# Editing a nanobody against UPF0235 protein Helmi_20270

The target is the bacterial UPF0235 protein Helmi_20270.

Target sequence: MGWIQEQPGGSIRFRIRVQPRASKNEVCGLLDDALKVRLTAPPVDGEANAACLQFIAKTLGLSRSQVRLVAGETSRLKTLEVEGVSAEDLRKRFDI

Starting nanobody, numbered sequentially along the chain: EVQLLESGGGEVQPGGSLRLSCAASGFTISDYWMSWYRQAPGKQREWVSTISSRGSTAYAESVKGRFTISRDNAKNTLYLQMSSLRAEDTAVYYCAREDLGPDSGDPYPDIEVWGQGTLVTVKP

Predicted complex (target, then binder):
């Protein structure tokens, strides 16, 4: 509820907090109103951001085009926008 | 000097319990996100649990419902209560301090601080 923001067009925005240089990509859970995500690559490079978006898309069962970075390009705290998934399905896919 | 010192490891039977401790010095643990990791022989170090500075907790799927992370701010100590232990829980367990994150305006990640580890062996 507070951590997910539904947009007028039906897309959903939410924040993630990235831990870089992890041993594997994984969703850790919701902490302090952001989804903690561990990624093997640094999140501040353009390629690392693309890897982050690809991992989120795969986790949600979405195509890469359905996930975009709204804010936090050079920050561990990022705002993502996804389309084509309900808030309920999103929570289920992240196991939160 | 920033230090983390784990203790409480040992041998335990399957189904048993252990409580790991991590004494922190040189910083206040409630100002940071604190985590437990573990590394089994021949495997990569894997994330176990995190407690945020505000006290929110998260757990790896393999330990949910069996492990509890907590802290005692007065003792500056992080804990991992482990129950229903299984052979696959055998590992060296590490306490770790996460950085404060990019809210400082610096996109380069801060150095993570690790303890020396404590061995947990769950007998076959």
């Amino acid at each position: 509820m507070g951590w997910i923001q539904e947009q007028p067009g039906g897309s959903i925005r939410f924040r993630i907090r990235v831990q870089p240089r992890a041993s594997k990509n994984e969703v850790c859970g919701l902490l302090d109103d952001a989804l903690k995500v561990r990624l093997t690559a640094p999140p501040v490079d353009g390629e690392a951001n693309a890897a982050c978006l690809q991992f989120i898309a795969k986790t949600l069962g979405l195509s890469r085009s359905q996930v975009r970075l709204v804010a936090g390009e050079t920050s561990r705290l990022k705002t993502l926008e996804v389309e084509g998934v309900s808030a309920e399905d999103l929570r289920k896919r992240f196991d939160i | 000097e920033v230090q983390l010192l784990e203790s409480g490891g040992g041998e335990v039977q399957p189904g048993g319990s252990l409580r790991l401790s991590c004494a922190a010095s040189g910083f206040t643990i409630s100002d940071y996100w604190m985590s437990w990791y573990r590394q089994a022989p021949g495997k990569q170090r894997e994330w176990v649990s995190t407690i945020s500075s505000r006290g929110s907790t998260a757990y790896a799927e393999s330990v949910k419902g069996r492990f509890t992370i907590s802290r005692d701010n007065a003792k500056n100590t992080l804990y991992l209560q482990m129950s229903s232990l299984r052979a696959e829980d055998t590992a060296v367990y590490y306490c770790a301090r996460e950085d404060l994150g990019p809210d400082s305006g610096d996109p380069y990640p801060d150095i993570e601080v690790w303890g020396q580890g404590t061995l947990v062996t769950v007998k076959p």

Every structure and outcome here is a computed prediction, not a measurement.

## The CDR2 and CDR3 loops

Q: The binder's Arg54, in CDR2, forms a salt bridge with target Asp32, while its CDR3 Pro107 rests on target Val44. What do R54W and P107L do?

A: The predicted effect is strongly negative, with no reliable binding pose. Losing the charge pair is a plausible cause, though either edit could be responsible. The starting nanobody remains the parent sequence.

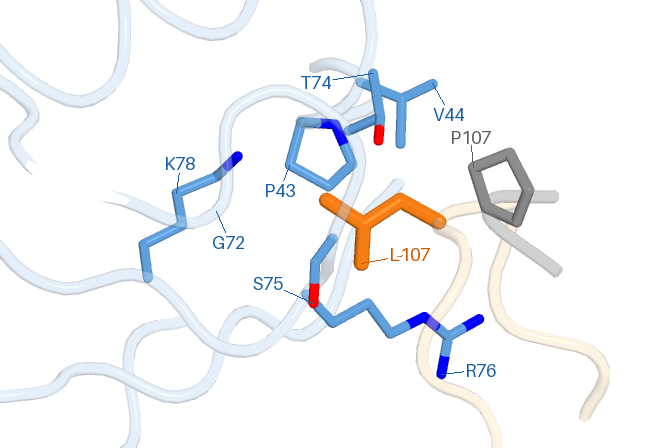
P107L overlaid on the parent pose near target Val44 and Arg76, with the old side chain gray, the new one orange and target residues blue. The close-ups each come from a single predicted structure, whose polar contacts are dashed; some don't hold up in repeat predictions, and the text doesn't count them.

Q: Binder Tyr59 (CDR2) grazes target Cys28, and Gly101 (CDR3) grazes target Arg76. How do Y59G and G101N fare?

A: The design scores about level and is set aside. Asn101 makes a backbone hydrogen bond to Arg76 without evident net benefit, and the tyrosine ring seems dispensable.

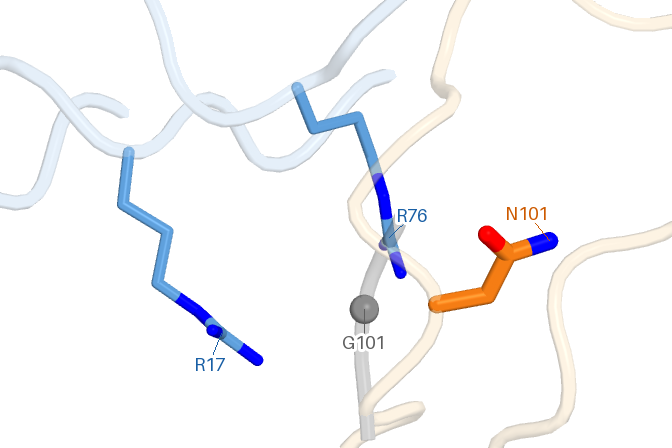
G101N beside target Arg17 and Arg76.

Q: CDR3's Glu98 forms a salt bridge with target Lys36. What happens with E98R, plus Y59R beside target Cys28?

A: The design scores far below the parent sequence and cannot be placed reliably. Arg98 would face another positive charge, a likely problem, although Y59R may contribute.

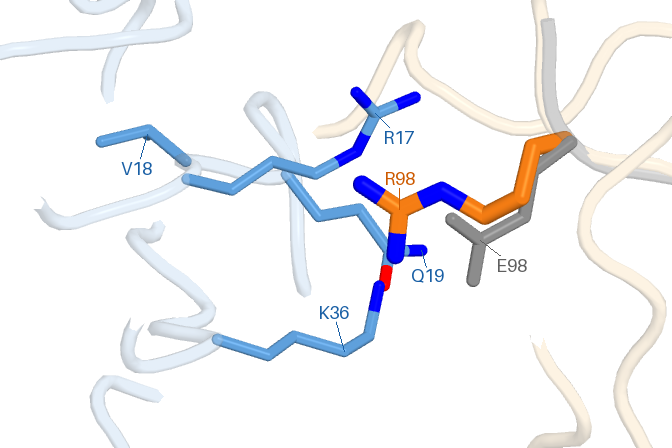
E98R overlaid on the parent pose near target Arg17, Gln19 and Lys36.

Q: CDR3's Pro102 brushes target Ser75 and Arg76, and its Pro109 also brushes Arg76. What about P102D and P109E?

A: The prediction hardly moves, so neither is kept. Binder Pro107 gains a backbone hydrogen bond to Arg76, but neither new acid finds a lasting partner.

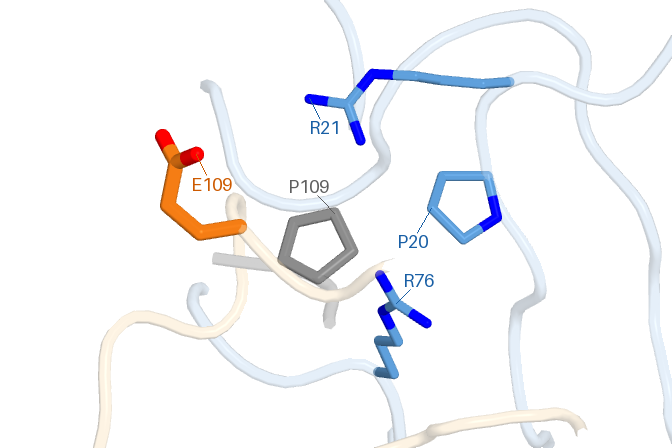
P109E with target Pro20, Arg21 and Arg76.

Q: CDR2's Ser52 and Ser56 both hydrogen-bond to target Asp32, and Ser56 also lies against target Leu31. What follows from S52K and S56F?

A: This design is predicted to bind far worse, and its pose is uncertain. Lysine might seem suited to aspartate, but larger side chains probably cannot reproduce the serines' close fit.

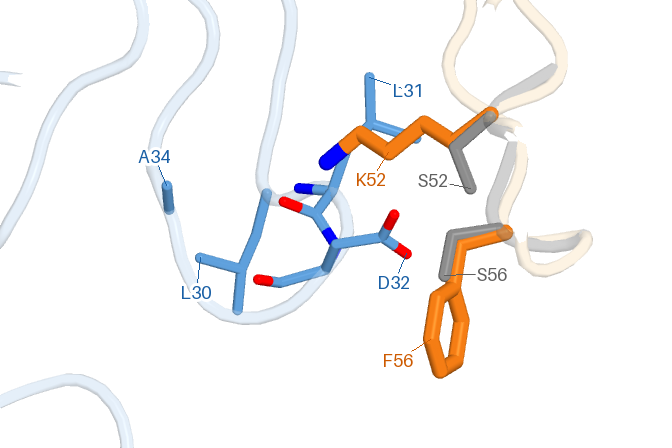
S52K and S56F overlaid on the parent pose near target Leu31 and Asp32.

Q: Binder Thr50 sits against target Leu31, while Ser53 and Pro109 skim target Asp32 and Arg76, respectively. How do T50D, S53K and P109A fare?

A: They come out far behind in the prediction, without a dependable pose. Burying aspartate's charge against leucine is a likely cost, though the edits are not separated.

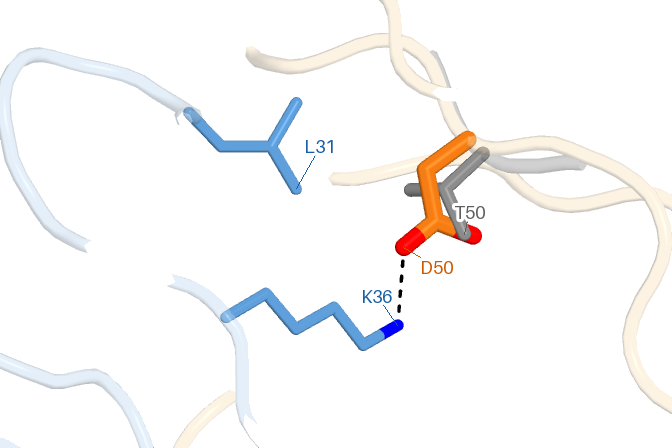
T50D with target Leu31 and Lys36.

Q: Binder Ser53 lightly meets target Asp32, as Pro102 does target Ser75 and Arg76. What do S53R and P102D do?

A: The predicted effect is positive, and both enter the parent sequence. Arg53 still only brushes Asp32, Asp102 brushes Arg76, and binder Glu112 loses its hydrogen bond to target Gln19. These contacts do not explain the gain.

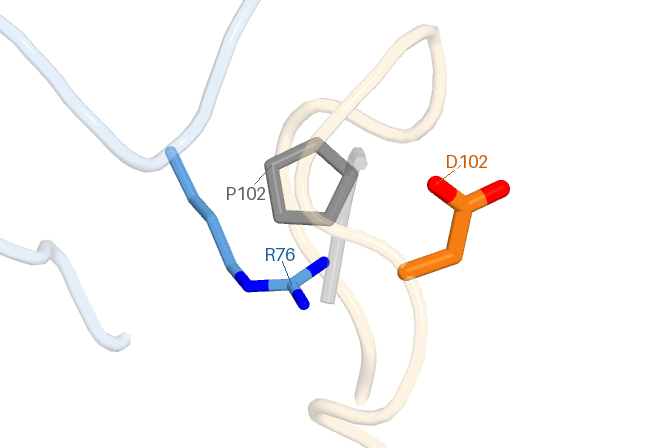
P102D near target Arg76, with the old binder overlaid on the new pose.

## CDR3 and the surface around target Arg76

Q: Binder Pro107 now grazes target Arg76, and Ile111 grazes target Gln19. What comes of P107M and I111L?

A: Predicted binding is about unchanged, and the parent sequence stands. Met107 nestles against target Pro43, Thr74, Ser75 and Arg76, while Leu111 has no persistent contact. Extra packing does not guarantee a gain.

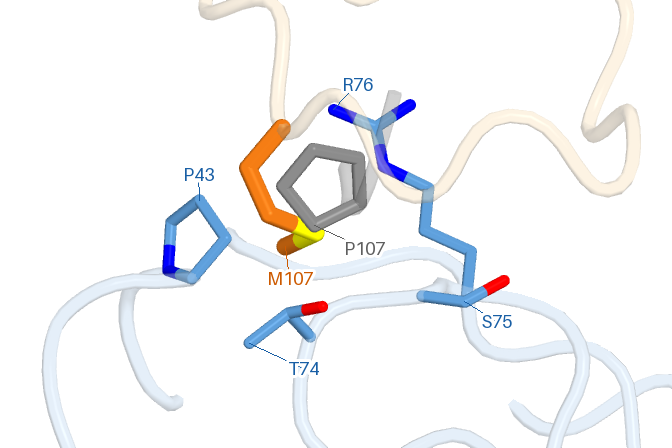
P107M among target Pro43, Thr74, Ser75 and Arg76.

Q: Binder Leu100 just reaches target Arg17, and Tyr108 leans on target Arg76. What is the effect of L100A and Y108G?

A: The design scores about the same and is not kept. Ala100 loses steady contact and Gly108 skims target Arg21. The pose shifts, with framework Tyr37 trading target Gln19 for Arg38, so new contacts may offset lost ones.

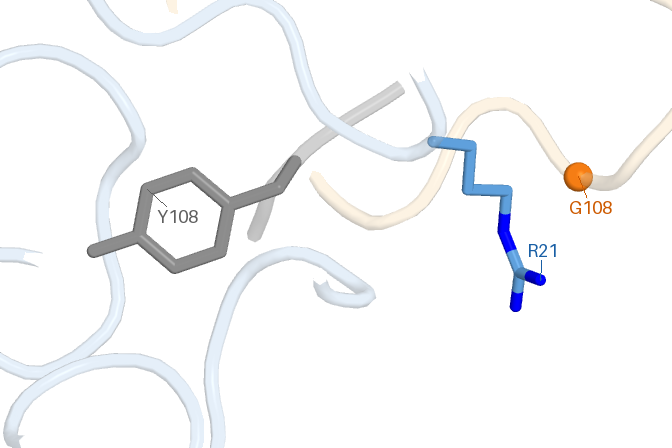
Y108G near target Arg21, with the old binder overlaid on the new pose.

Q: CDR1's Trp33 covers target Arg17, Leu31 and Asp32. In CDR3, Asp99 grazes target Arg76 and Ser104 has no regular partner. How do W33F, D99P and S104M fare?

A: They come out ahead in the prediction and are carried forward. Phe33 keeps the same partners, Pro99 presses against Arg76, and Met104 brushes target Thr74 and Ser75. Binder Asp102 gains a salt bridge to Arg17, and Arg54 a backbone hydrogen bond to Asp32. Together these may outweigh a new like-charge approach between binder Arg53 and Arg17.

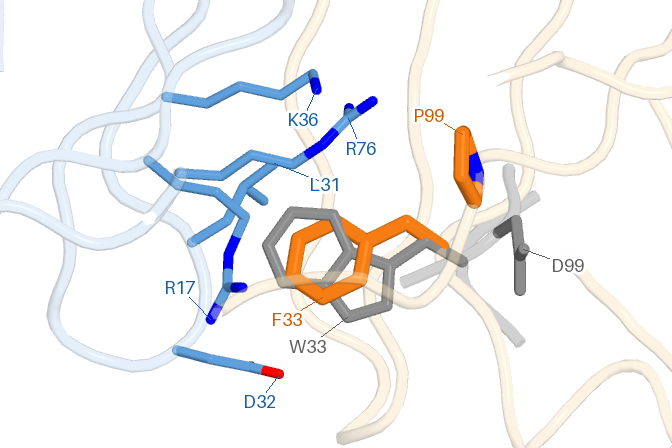
W33F and D99P with target Arg17, Leu31, Asp32 and Arg76.

Q: Binder Gly105 skims target Pro43 and Thr74, while Tyr108 now rests on target Arg21. What about G105Y and Y108L?

A: The design scores above the parent sequence and replaces it. Tyr105 lies against target Pro43, Val44 and Thr74 and hydrogen-bonds to the backbone of Gly46. Leu108 holds no contact, but binder Met104 now meets target Ala48 and Lys78. Tyrosine plausibly suits this patch, with a ring for nonpolar surface and a hydroxyl for backbone, though neither edit is tested alone.

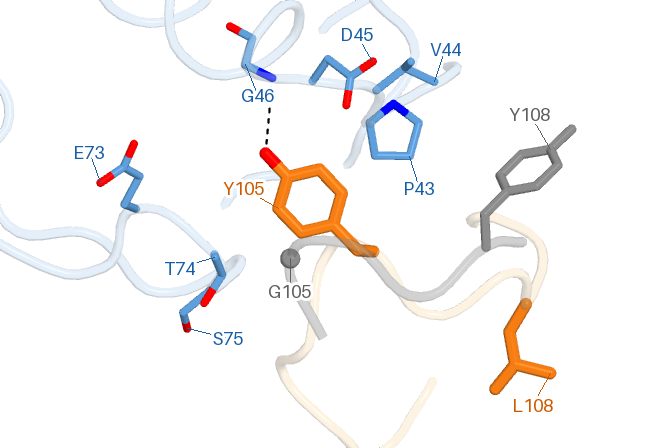
G105Y and Y108L with target Pro43, Val44, Gly46 and Thr74.

Q: Binder Pro99 now only grazes target Arg76. Met104 fits against target Ala48, Ser75, Arg76 and Lys78 and bonds backbone to backbone with Thr74. What do P99E and M104V do?

A: The design is predicted to bind much worse, and no trustworthy pose emerges. Short, branched valine probably lacks methionine's reach, and removing proline may loosen the loop.

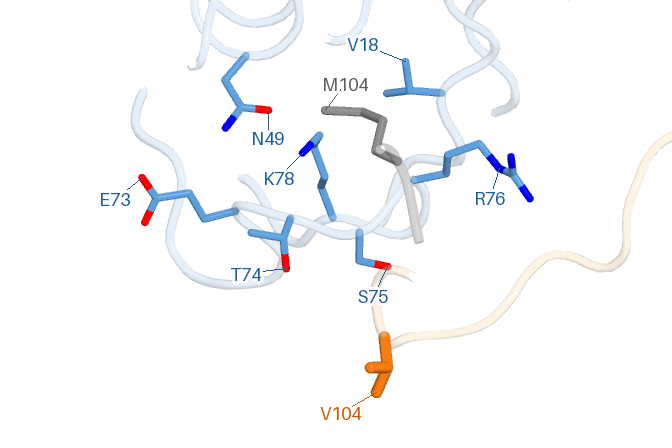
M104V overlaid on the parent pose near target Thr74, Ser75, Arg76 and Lys78.

## The loops facing target Arg17 and Asp32

Q: Binder Ser52 contacts target Leu31 and Asp32, and Arg54 forms salt bridges with target Asp32 and Asp33. Binder Asp102 pairs with target Arg17 and shares a backbone hydrogen bond with Arg76. How do S52N, R54Y and D102E fare?

A: They score far below the parent sequence, leaving the pose unresolved. Tyrosine cannot replace arginine's charge, and the longer side chains at 52 and 102 may disturb closely spaced bonds.

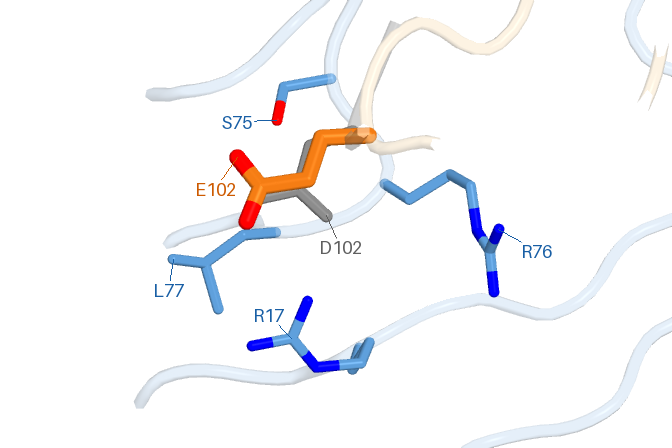
D102E with target Arg17, Ser75, Arg76 and Leu77.

Q: Binder Phe33 rests on target Arg17 and Leu31, and Tyr105 covers the patch around target Pro43. What follows from F33H and Y105E?

A: The predicted effect is strongly negative. His33 hydrogen-bonds to Arg17 but leaves Leu31, and Glu105 finds no stable partner. Backbone bonds to target Ser23 and Arg76 also vanish. Lost nonpolar packing at either position may be responsible.

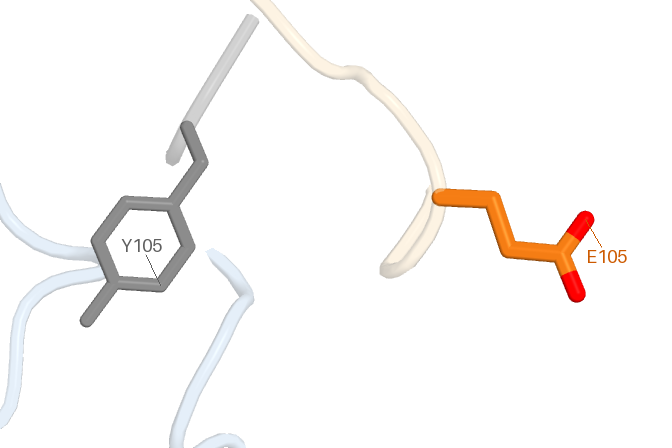
Y105E, with the old binder overlaid on the new pose and no target residue close enough to draw.

Q: Binder Arg53 sits near the like-charged target Arg17, and Tyr59 still grazes target Cys28. What about R53K and Y59L?

A: The design comes out roughly even in the prediction and is not adopted. Lys53 brushes target Asp32 and Leu59 brushes Cys28, suggesting that both positions are peripheral.

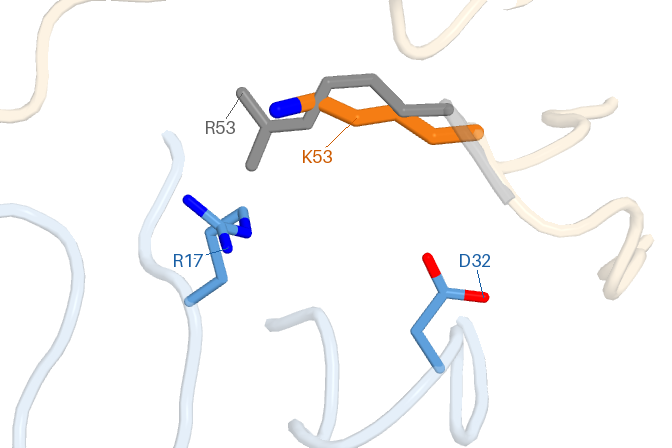
R53K with target Arg17 and Asp32.

Q: Binder Ser52 hydrogen-bonds to target Asp32 beside Leu31, and Asp102 links target Arg17 and Arg76. What do S52T and D102Q do?

A: The design falls far behind in the prediction, with no convincing pose. Glutamine gives up the salt bridge, and threonine's extra methyl may crowd its site; either could explain the loss.

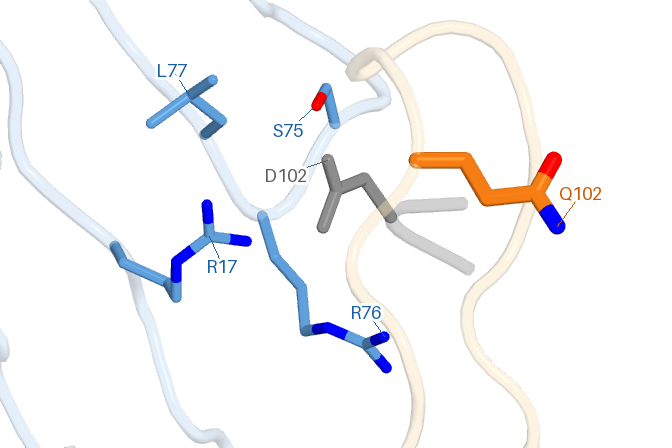
D102Q overlaid on the parent pose near target Arg17 and Arg76.

## The whole interface

The best design carries W33F, S53R, D99P, P102D, S104M, G105Y and Y108L. It is predicted to bind far better than the starting nanobody, with moderate confidence in the modelled interface.

Final sequence: EVQLLESGGGEVQPGGSLRLSCAASGFTISDYFMSWYRQAPGKQREWVSTISRRGSTAYAESVKGRFTISRDNAKNTLYLQMSSLRAEDTAVYYCAREPLGDDMYDPLPDIEVWGQGTLVTVKP

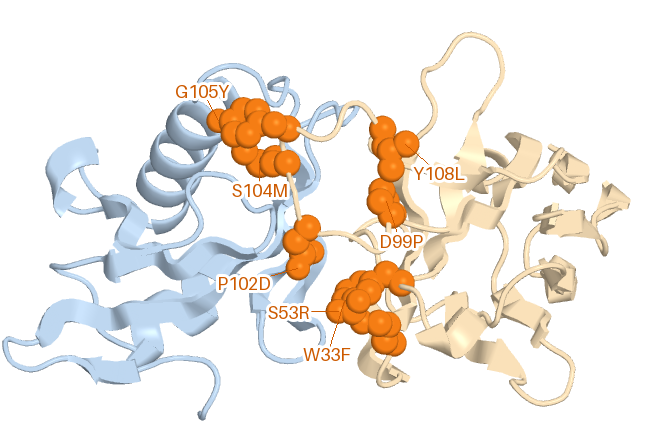
The final complex, with the target pale blue, the binder pale orange and side chains that differ from the start as orange spheres.

Around target Leu31 and Asp32, the predictions favor a binder with a hydrophobic ring at 33, small hydroxyl-bearing residues at 50, 52 and 56, and positively charged Arg54. In CDR3, they favor acids at 98 and 102, facing target Lys36 and Arg17, a long, flexible methionine at 104, and tyrosine at 105 against target Pro43 and Val44. Framework Tyr37, Arg45, Trp47 and Lys64 add contacts that no edit tests, while binder position 59 appears fairly tolerant.

The predictions disfavor enlarging Ser52 or Ser56, putting charge against the nonpolar patches, breaking salt bridges and shortening Met104. Because every design combines edits, these preferences for single positions remain inferences.